Mutating a minibinder against Stenotrophomonas TonB

The binder covers a patch of β-strands and adjoining loops on the energy transducer TonB from Stenotrophomonas, where exposed aromatic and aliphatic side chains lie among arginines and glutamates. Every structure and binding verdict here comes from computation, not experiment.

Target sequence, possibly a single domain: MSAAERRVYLLQEQAHAIALATEGQSPDARLAETYASVDAASQHLYPVQLDDRRRPERGDGTAIIFVRVDEHGNHDGAELVRGSGSAALDEAAVQATTRWRYTAASRDGVPVPGIVRIMVSLDEL

Starting binder, 79 residues: GIRILVEGEGDFKYVIQYLFKVKKEDAEIIINAITEYAKEILKNNPEIEGALVEIEIFESKDPDEYHIFAQIFLERKNQ

Backbone model:
């Protein structure tokens, strides 16, 4: 995608963001936005499984994955944005995210798409 | 990460999140566009009194690309 196309894309996101930020409610603690989240119980049921847990020579042993969660709480894709140094861990982590349960983000009580940061570390397996 | 305080120092309760995969040559354009968008939100929405932009850049497997995670945090007036 060219630079001009990316700028047009960003401007198209503007209307949705403004509508949510300017909806006519007074701020208070019970109206705070909620982020998308992953269900910890589902992570426990479907843990990242890895046979070879040796620390890699390169990388810090922690993978960072962003999971897109749609407004229905469904997994809508994952991006491995930082590898752990272990291709096996990276692959296992990405696959595990497809088995977990998520809660959609919300803005003023309305479900919206969101992004969840997932960190998987050899030290925590 | 890059933090750009556009205005405010209060409780930033609202967030807009973006995740891009872009050519490295486009990264500065994307960062500038997100920052300008935060300024436009402030300019055009009098009930918004603060904006903070946070940007994280990650290397991709493709050596010509970045992942960019961008967040615009917004603070609304209390009255």

At the start, the binder meets TonB through strands 2, 3 and 4. Each candidate is a script-chosen set of mutations applied to the baseline, the best design so far, and is compared with it. Mutated residues always belong to the binder.

The first candidate combines Y14D, Q17F and E56Q. On strand 2, Y14 rests against target E33, while Q17 contacts target I115 and hydrogen bonds to its backbone. On strand 3, E56 forms a salt bridge with target R117. The predicted verdict is a large loss, and the binder cannot be reliably placed. Phenylalanine cannot make the side-chain hydrogen bond and glutamine lacks the charge, so either could contribute, as could putting aspartate near target E33.

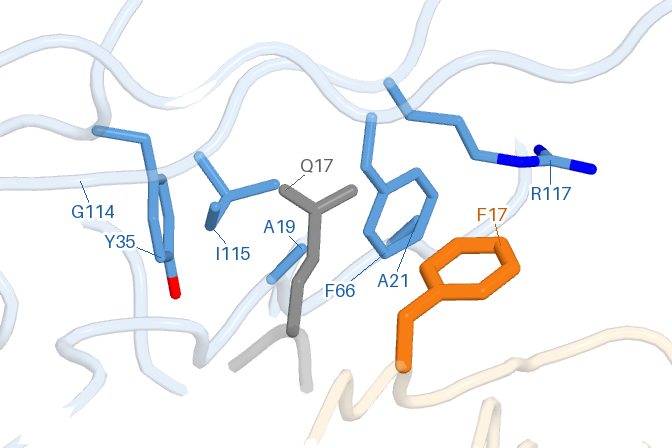
Q17F near target Y35, F66 and I115, with the old side chain gray, the new one orange and target residues blue. The close-ups each come from a single predicted structure, whose polar contacts are dashed; a bond that most other predictions lack is treated as absent in the text.

Next come E56M and K77E. E56 pairs with target R117, whereas K77, in a loop, has no lasting contact. With both in place, the binder is predicted to fall far below the baseline. No dependable binding geometry emerges. Methionine keeps a long side chain but offers arginine no countercharge, a plausible cause.

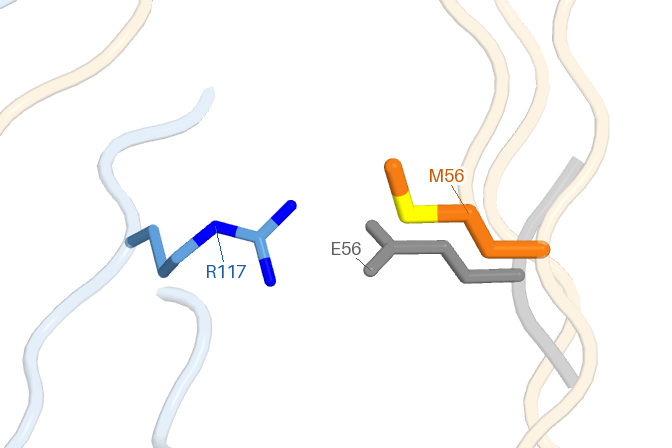
E56M beside target R117, with the variant overlaid on the earlier design's pose.

E56Q now comes with F58V and Q71I. Alongside the E56 salt bridge, F58 on strand 3 lies against target F66 and V81, and Q71 on strand 4 grazes target Y35. Under these mutations, modelled binding is much worse, with no trustworthy placement. Valine probably covers less of the hydrophobic patch, but that cannot be separated from the other changes.

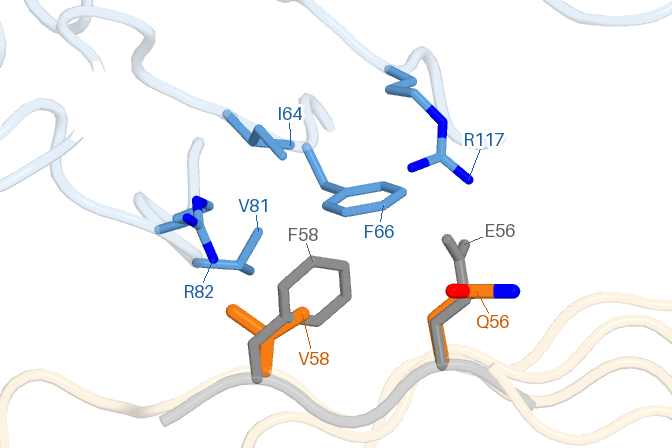
F58V and E56Q near target F66, V81 and R117, with the variant overlaid on the earlier design's pose.

V15T alters a strand 2 residue that sits against target Y35, and R76L alters a strand 4 residue just reaching target D108. The pair is predicted to be strongly detrimental, leaving the binder's position uncertain. Threonine resembles valine in shape but brings a hydroxyl to a nonpolar contact. Losing positive charge near an aspartate may also matter.

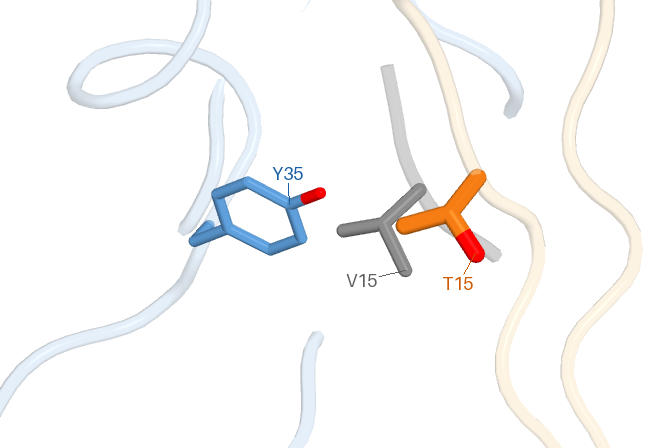
V15T beside target Y35.

K13R changes a loop residue that skims target E33, and I29L changes a helix 1 residue with no regular partner. The variant is expected to associate about as readily as the baseline and is not kept. The binder shifts, with R13 brushing target A32 and L29 meeting target V8. Both swaps conserve side-chain chemistry, which may explain the tolerance.

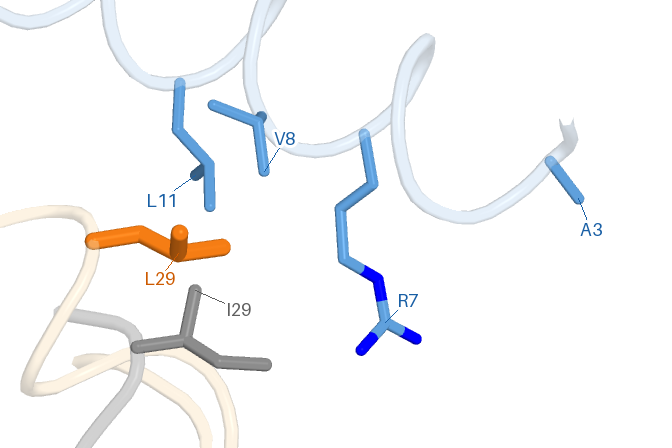
I29L near target R7, V8 and L11.

I16E on strand 2 and D26W on helix 1 replace residues with no persistent target contact. The computed verdict is neutral, so the baseline stays. In a shifted arrangement, E16 contacts target R30 and L31, forming a salt bridge to the arginine, and W26 lies on target R7, V8 and L11. These attractive-looking contacts do not explain the lack of gain.

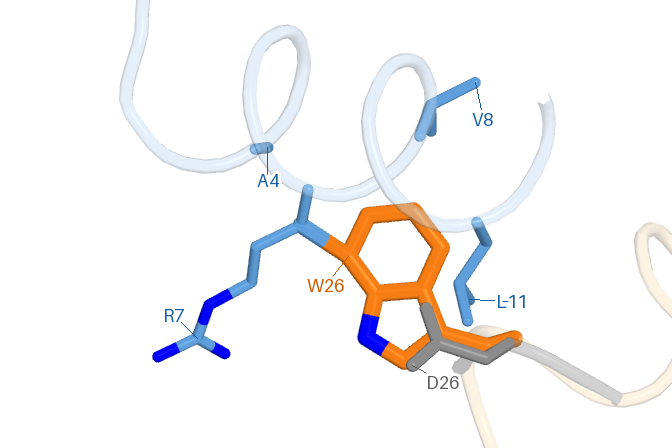
D26W near target R7, V8 and L11, with the old binder overlaid on the new pose.

Another candidate carries K13E, Y18K and E65K. K13 lightly touches target E33, Y18 on strand 2 grazes target I115, and E65 on strand 4 has no steady partner. The modelled binder underperforms the baseline by a wide margin and finds no convincing position. Glutamate near target E33 could be repelled, and lysine may suit the neighborhood of an isoleucine poorly.

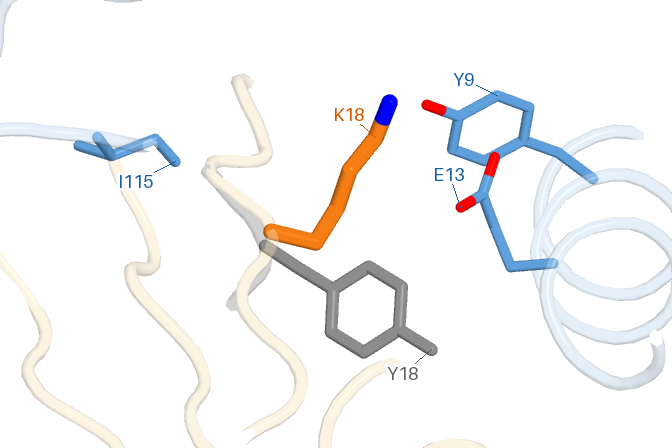
Y18K near target Y9, E13 and I115, with the variant overlaid on the earlier design's pose.

I34L changes a helix 1 residue without a regular contact on TonB, and E56Y replaces the partner of target R117. Predicted binding is far worse, with no reliable complex to inspect. An aromatic ring can stack against arginine, but nothing here suggests that this substitutes for the salt bridge.

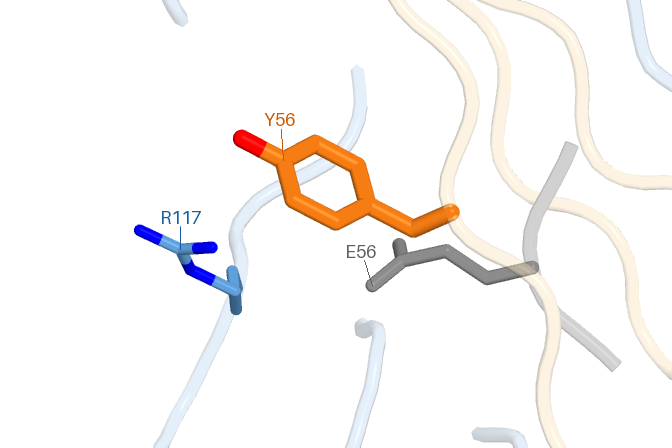
E56Y beside target R117.

Y14N, Y18R and R76L arrive together. Y14 rests on target E33, while Y18 and R76 just reach target I115 and D108, respectively. The set is predicted to harm binding severely. The binder moves: N14 skims target L31, R18 meets target I18, and L76 has no lasting contact. The binder's N-terminus picks up target V48, L89 and D123, but Q17 loses its hydrogen bond to target I115. The new contacts apparently fail to compensate for a disturbed strand 2.

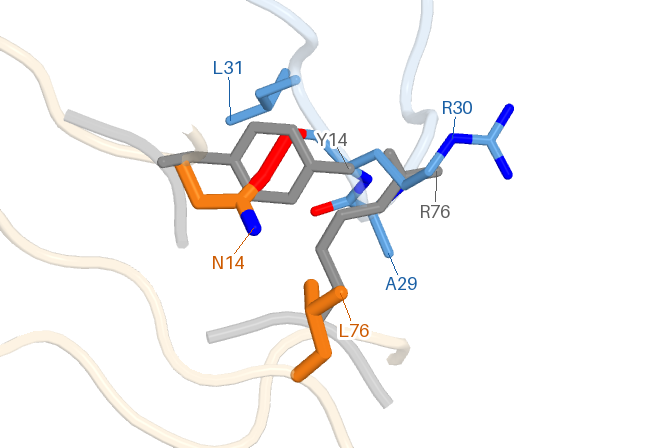
Y14N and R76L with target A29, R30 and L31, the old binder overlaid on the new pose.

F20L is paired with E56W. F20 on strand 2 has no consistent partner, and E56 holds the salt bridge to target R117. The variant is expected to associate far less readily than the baseline, and its placement is unreliable. Glutamine, methionine, tyrosine and tryptophan at position 56 all accompany large losses. None is tested alone, but the missing negative charge is the simplest shared explanation.

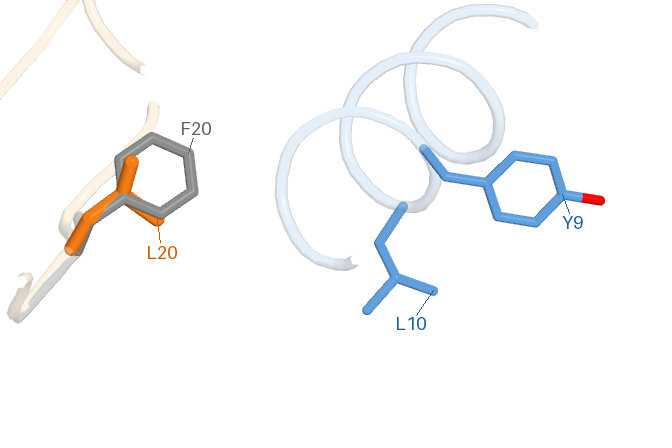
F20L near target Y9 and L10.

R3K affects a strand 1 residue without a stable contact, and Y18L a residue at the edge of target I115. The computed verdict is neutral, and the pair is set aside. Although the binder shifts, K3 stays unengaged and L18 still grazes target I115. Position 18 seems not to need an aromatic ring.

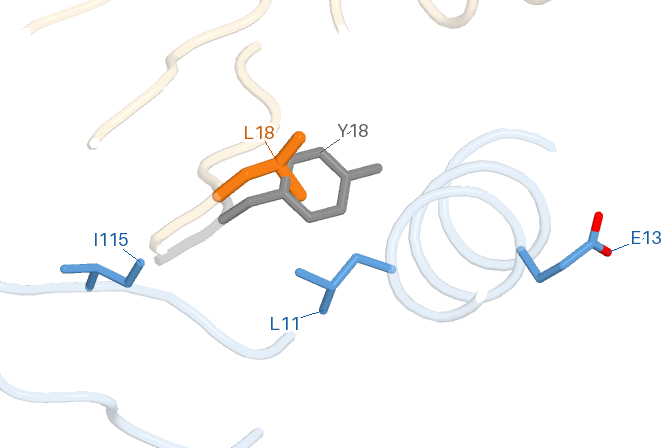
Y18L near target L11, E13 and I115.

Y18M, K61V and Q71E come next. Y18 and Q71 lightly touch target I115 and Y35, respectively, and K61 sits in a loop with no steady partner. With these in place, the binder is predicted to outperform the baseline, and all three are carried forward. It settles differently, with M18 against target I18, V61 brushing target L80 and E71 still skimming target Y35. Flexible methionine and small, nonpolar valine plausibly suit those aliphatic partners. However, R18 also reaches target I18 in a much poorer candidate, so that contact alone does not account for the gain, and no single mutation can take the credit.

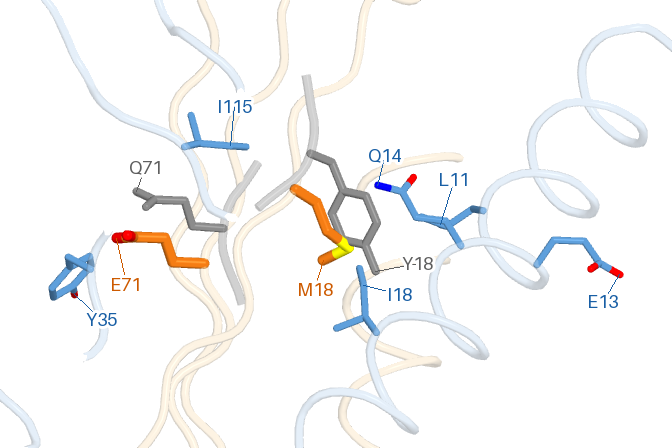
Y18M and Q71E with target Q14, I18, Y35 and I115.

F58M and E71D are applied to this baseline. F58 now lies against target I64, F66 and V81, while E71 just reaches target Y35. Under the pair, modelled binding is much worse, and no dependable arrangement appears. Together with the F58V candidate, this suggests that the patch prefers a broad, flat ring to just any hydrophobic side chain. Shortening the acid at position 71 remains a possible contributor.

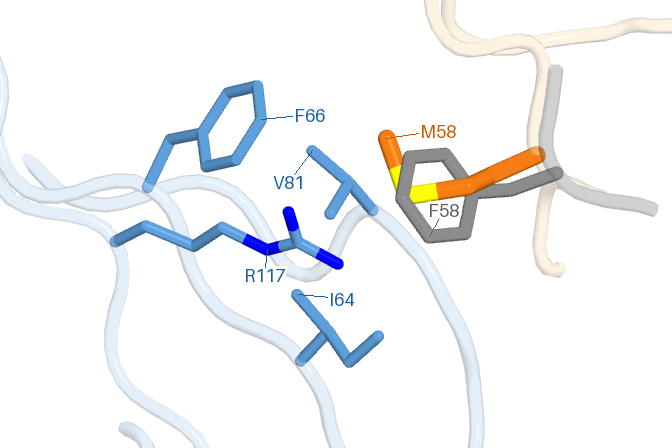
F58M near target I64, F66, V81 and R117.

Y14H, F69L and F73V change three aromatic residues. Y14 now grazes target L31 and D108. On strand 4, F69 rests on target F66 and I115, and F73 skims target Y35. Applied together, the mutations are predicted to be highly detrimental, leaving the complex poorly defined. F69 has the most substantial contacts of the three, so shrinking it is a reasonable suspect, though the effects are not separated.

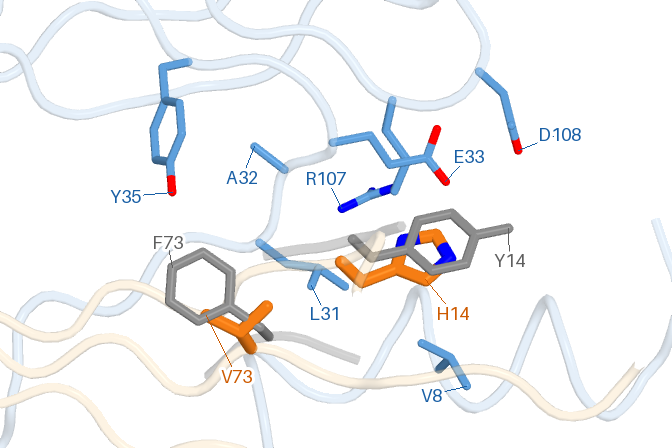
Y14H and F73V with target L31, E33, Y35 and D108.

Y14P replaces the tyrosine at the edge of target L31 and D108, and N45K changes a loop residue with no lasting contact. The variant is expected to associate about as readily as the baseline and is not retained. P14 meets target Y35 as binder V15 loses that contact, and K45 reaches target E23. One contact may simply be traded for another. Tyrosine itself appears dispensable at position 14.

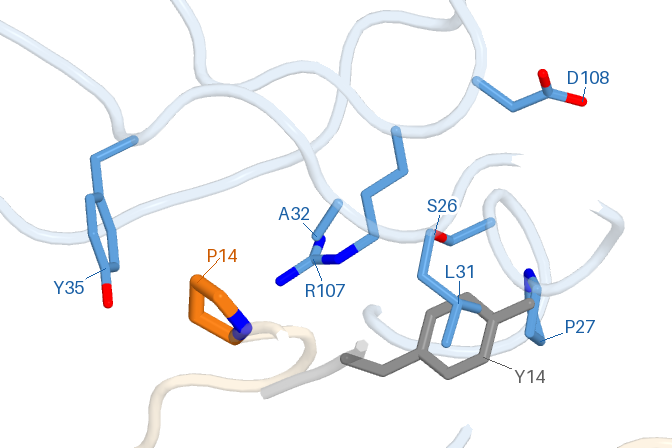
Y14P near target L31, A32, Y35 and D108.

N32L and T35I both fall on helix 1, where neither original residue has a regular target partner. The predicted verdict is a gain, and both join the baseline. The binder shifts, yet neither L32 nor I35 makes a steady contact, so direct interactions do not explain the result. Leucine favors a helix more than asparagine does, and an indirect effect on the helix's stability or position is possible.

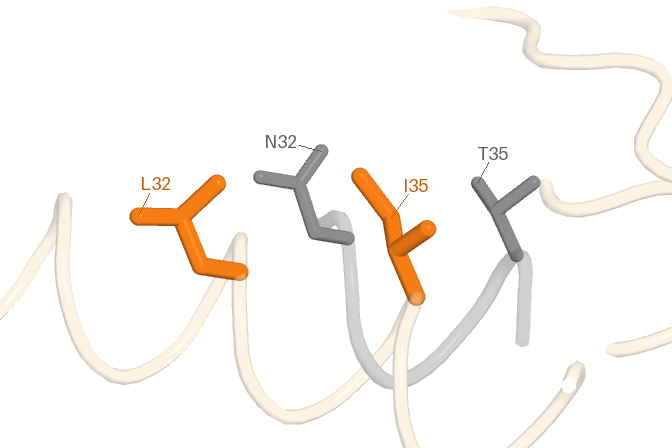
N32L and T35I on the binder, with no target residue close enough to be drawn.

F20Y and I34T follow. In the current baseline, F20 lies against target L11 and Q14, and I34 also contacts L11, on a helix of TonB. With both mutations in place, the modelled binder underperforms the baseline. It moves, and neither Y20 nor T34 keeps a lasting contact. Each mutation adds a hydroxyl, which probably makes the side chain a poorer partner for the target's leucine.

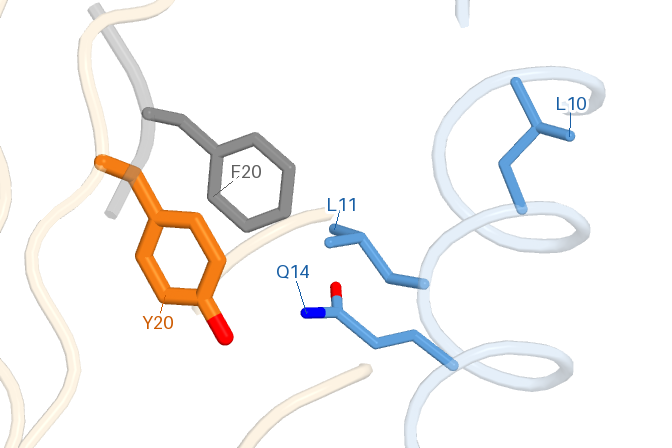
F20Y near target L10, L11 and Q14.

Y14W and I16L both alter strand 2. Here Y14 rests on target I18 and L20, and I16 also touches target I18. Under this pair, predicted binding is better, and both are kept. The binder shifts so that W14 lies against target L31, E33 and R107 and hydrogen bonds to E33, while L16 meets target R30. Binder Q17 gains a backbone hydrogen bond to target R30, and binder A33 meets target Q14. Tryptophan offers a broad ring and a hydrogen bond donor, which may suit this mixed surface, although leucine and the repositioning could share the credit.

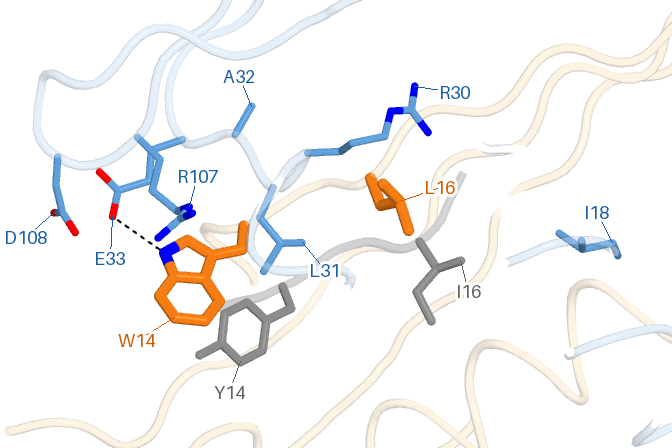
Y14W and I16L with target R30, L31, E33 and R107.

This last candidate is the best overall and is predicted to bind far better than the starting design. It carries Y14W, I16L, Y18M, N32L, T35I, K61V and Q71E.

Final binder: GIRILVEGEGDFKWVLQMLFKVKKEDAEIIILAIIEYAKEILKNNPEIEGALVEIEIFESVDPDEYHIFAEIFLERKNQ

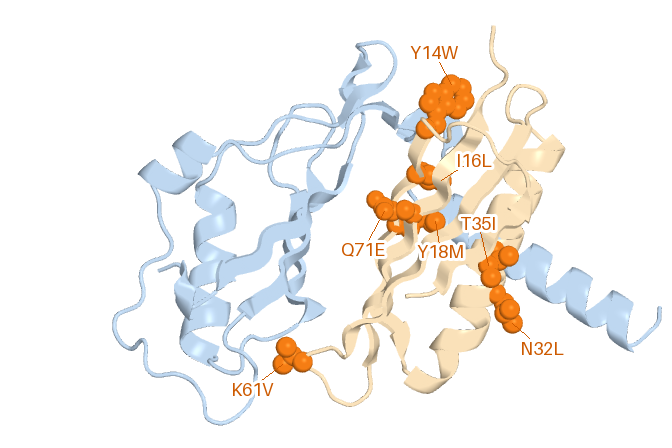
The whole final complex, with the target pale blue, the binder pale orange and the side chains that differ from the start as orange spheres.

For this surface of TonB, the predictions favor an aromatic center flanked by specific polar contacts. Binder F58 and F69 cover target F66, V81 and I115, and an acidic E56 pairs with target R117. On strand 2, a nonpolar V15 meets target Y35, Q17 hydrogen bonds to the backbone of target I115, and the backbones of V15 and L19 bond to target A32 and R68, respectively.

Around that center, the favored design has tryptophan at 14 and nonpolar side chains at 16, 18, 20 and 61. Its helix 1 presents I29, L32, A33 and Y37 to the target's helical stretch from L11 to A19. Strand 4 adds hydrogen bonds from H67 to target E79 and from E71 to target Y35, plus a salt bridge from R76 to target E33.

The predictions argue against removing the charge at 56 or 76, replacing the rings at 58 and 69, placing a positive charge at 18, or adding hydroxyls at 15, 20 and 34. Because every candidate combines mutations, these preferences are inferences, and the need for an acid at position 56 has the most repeated support.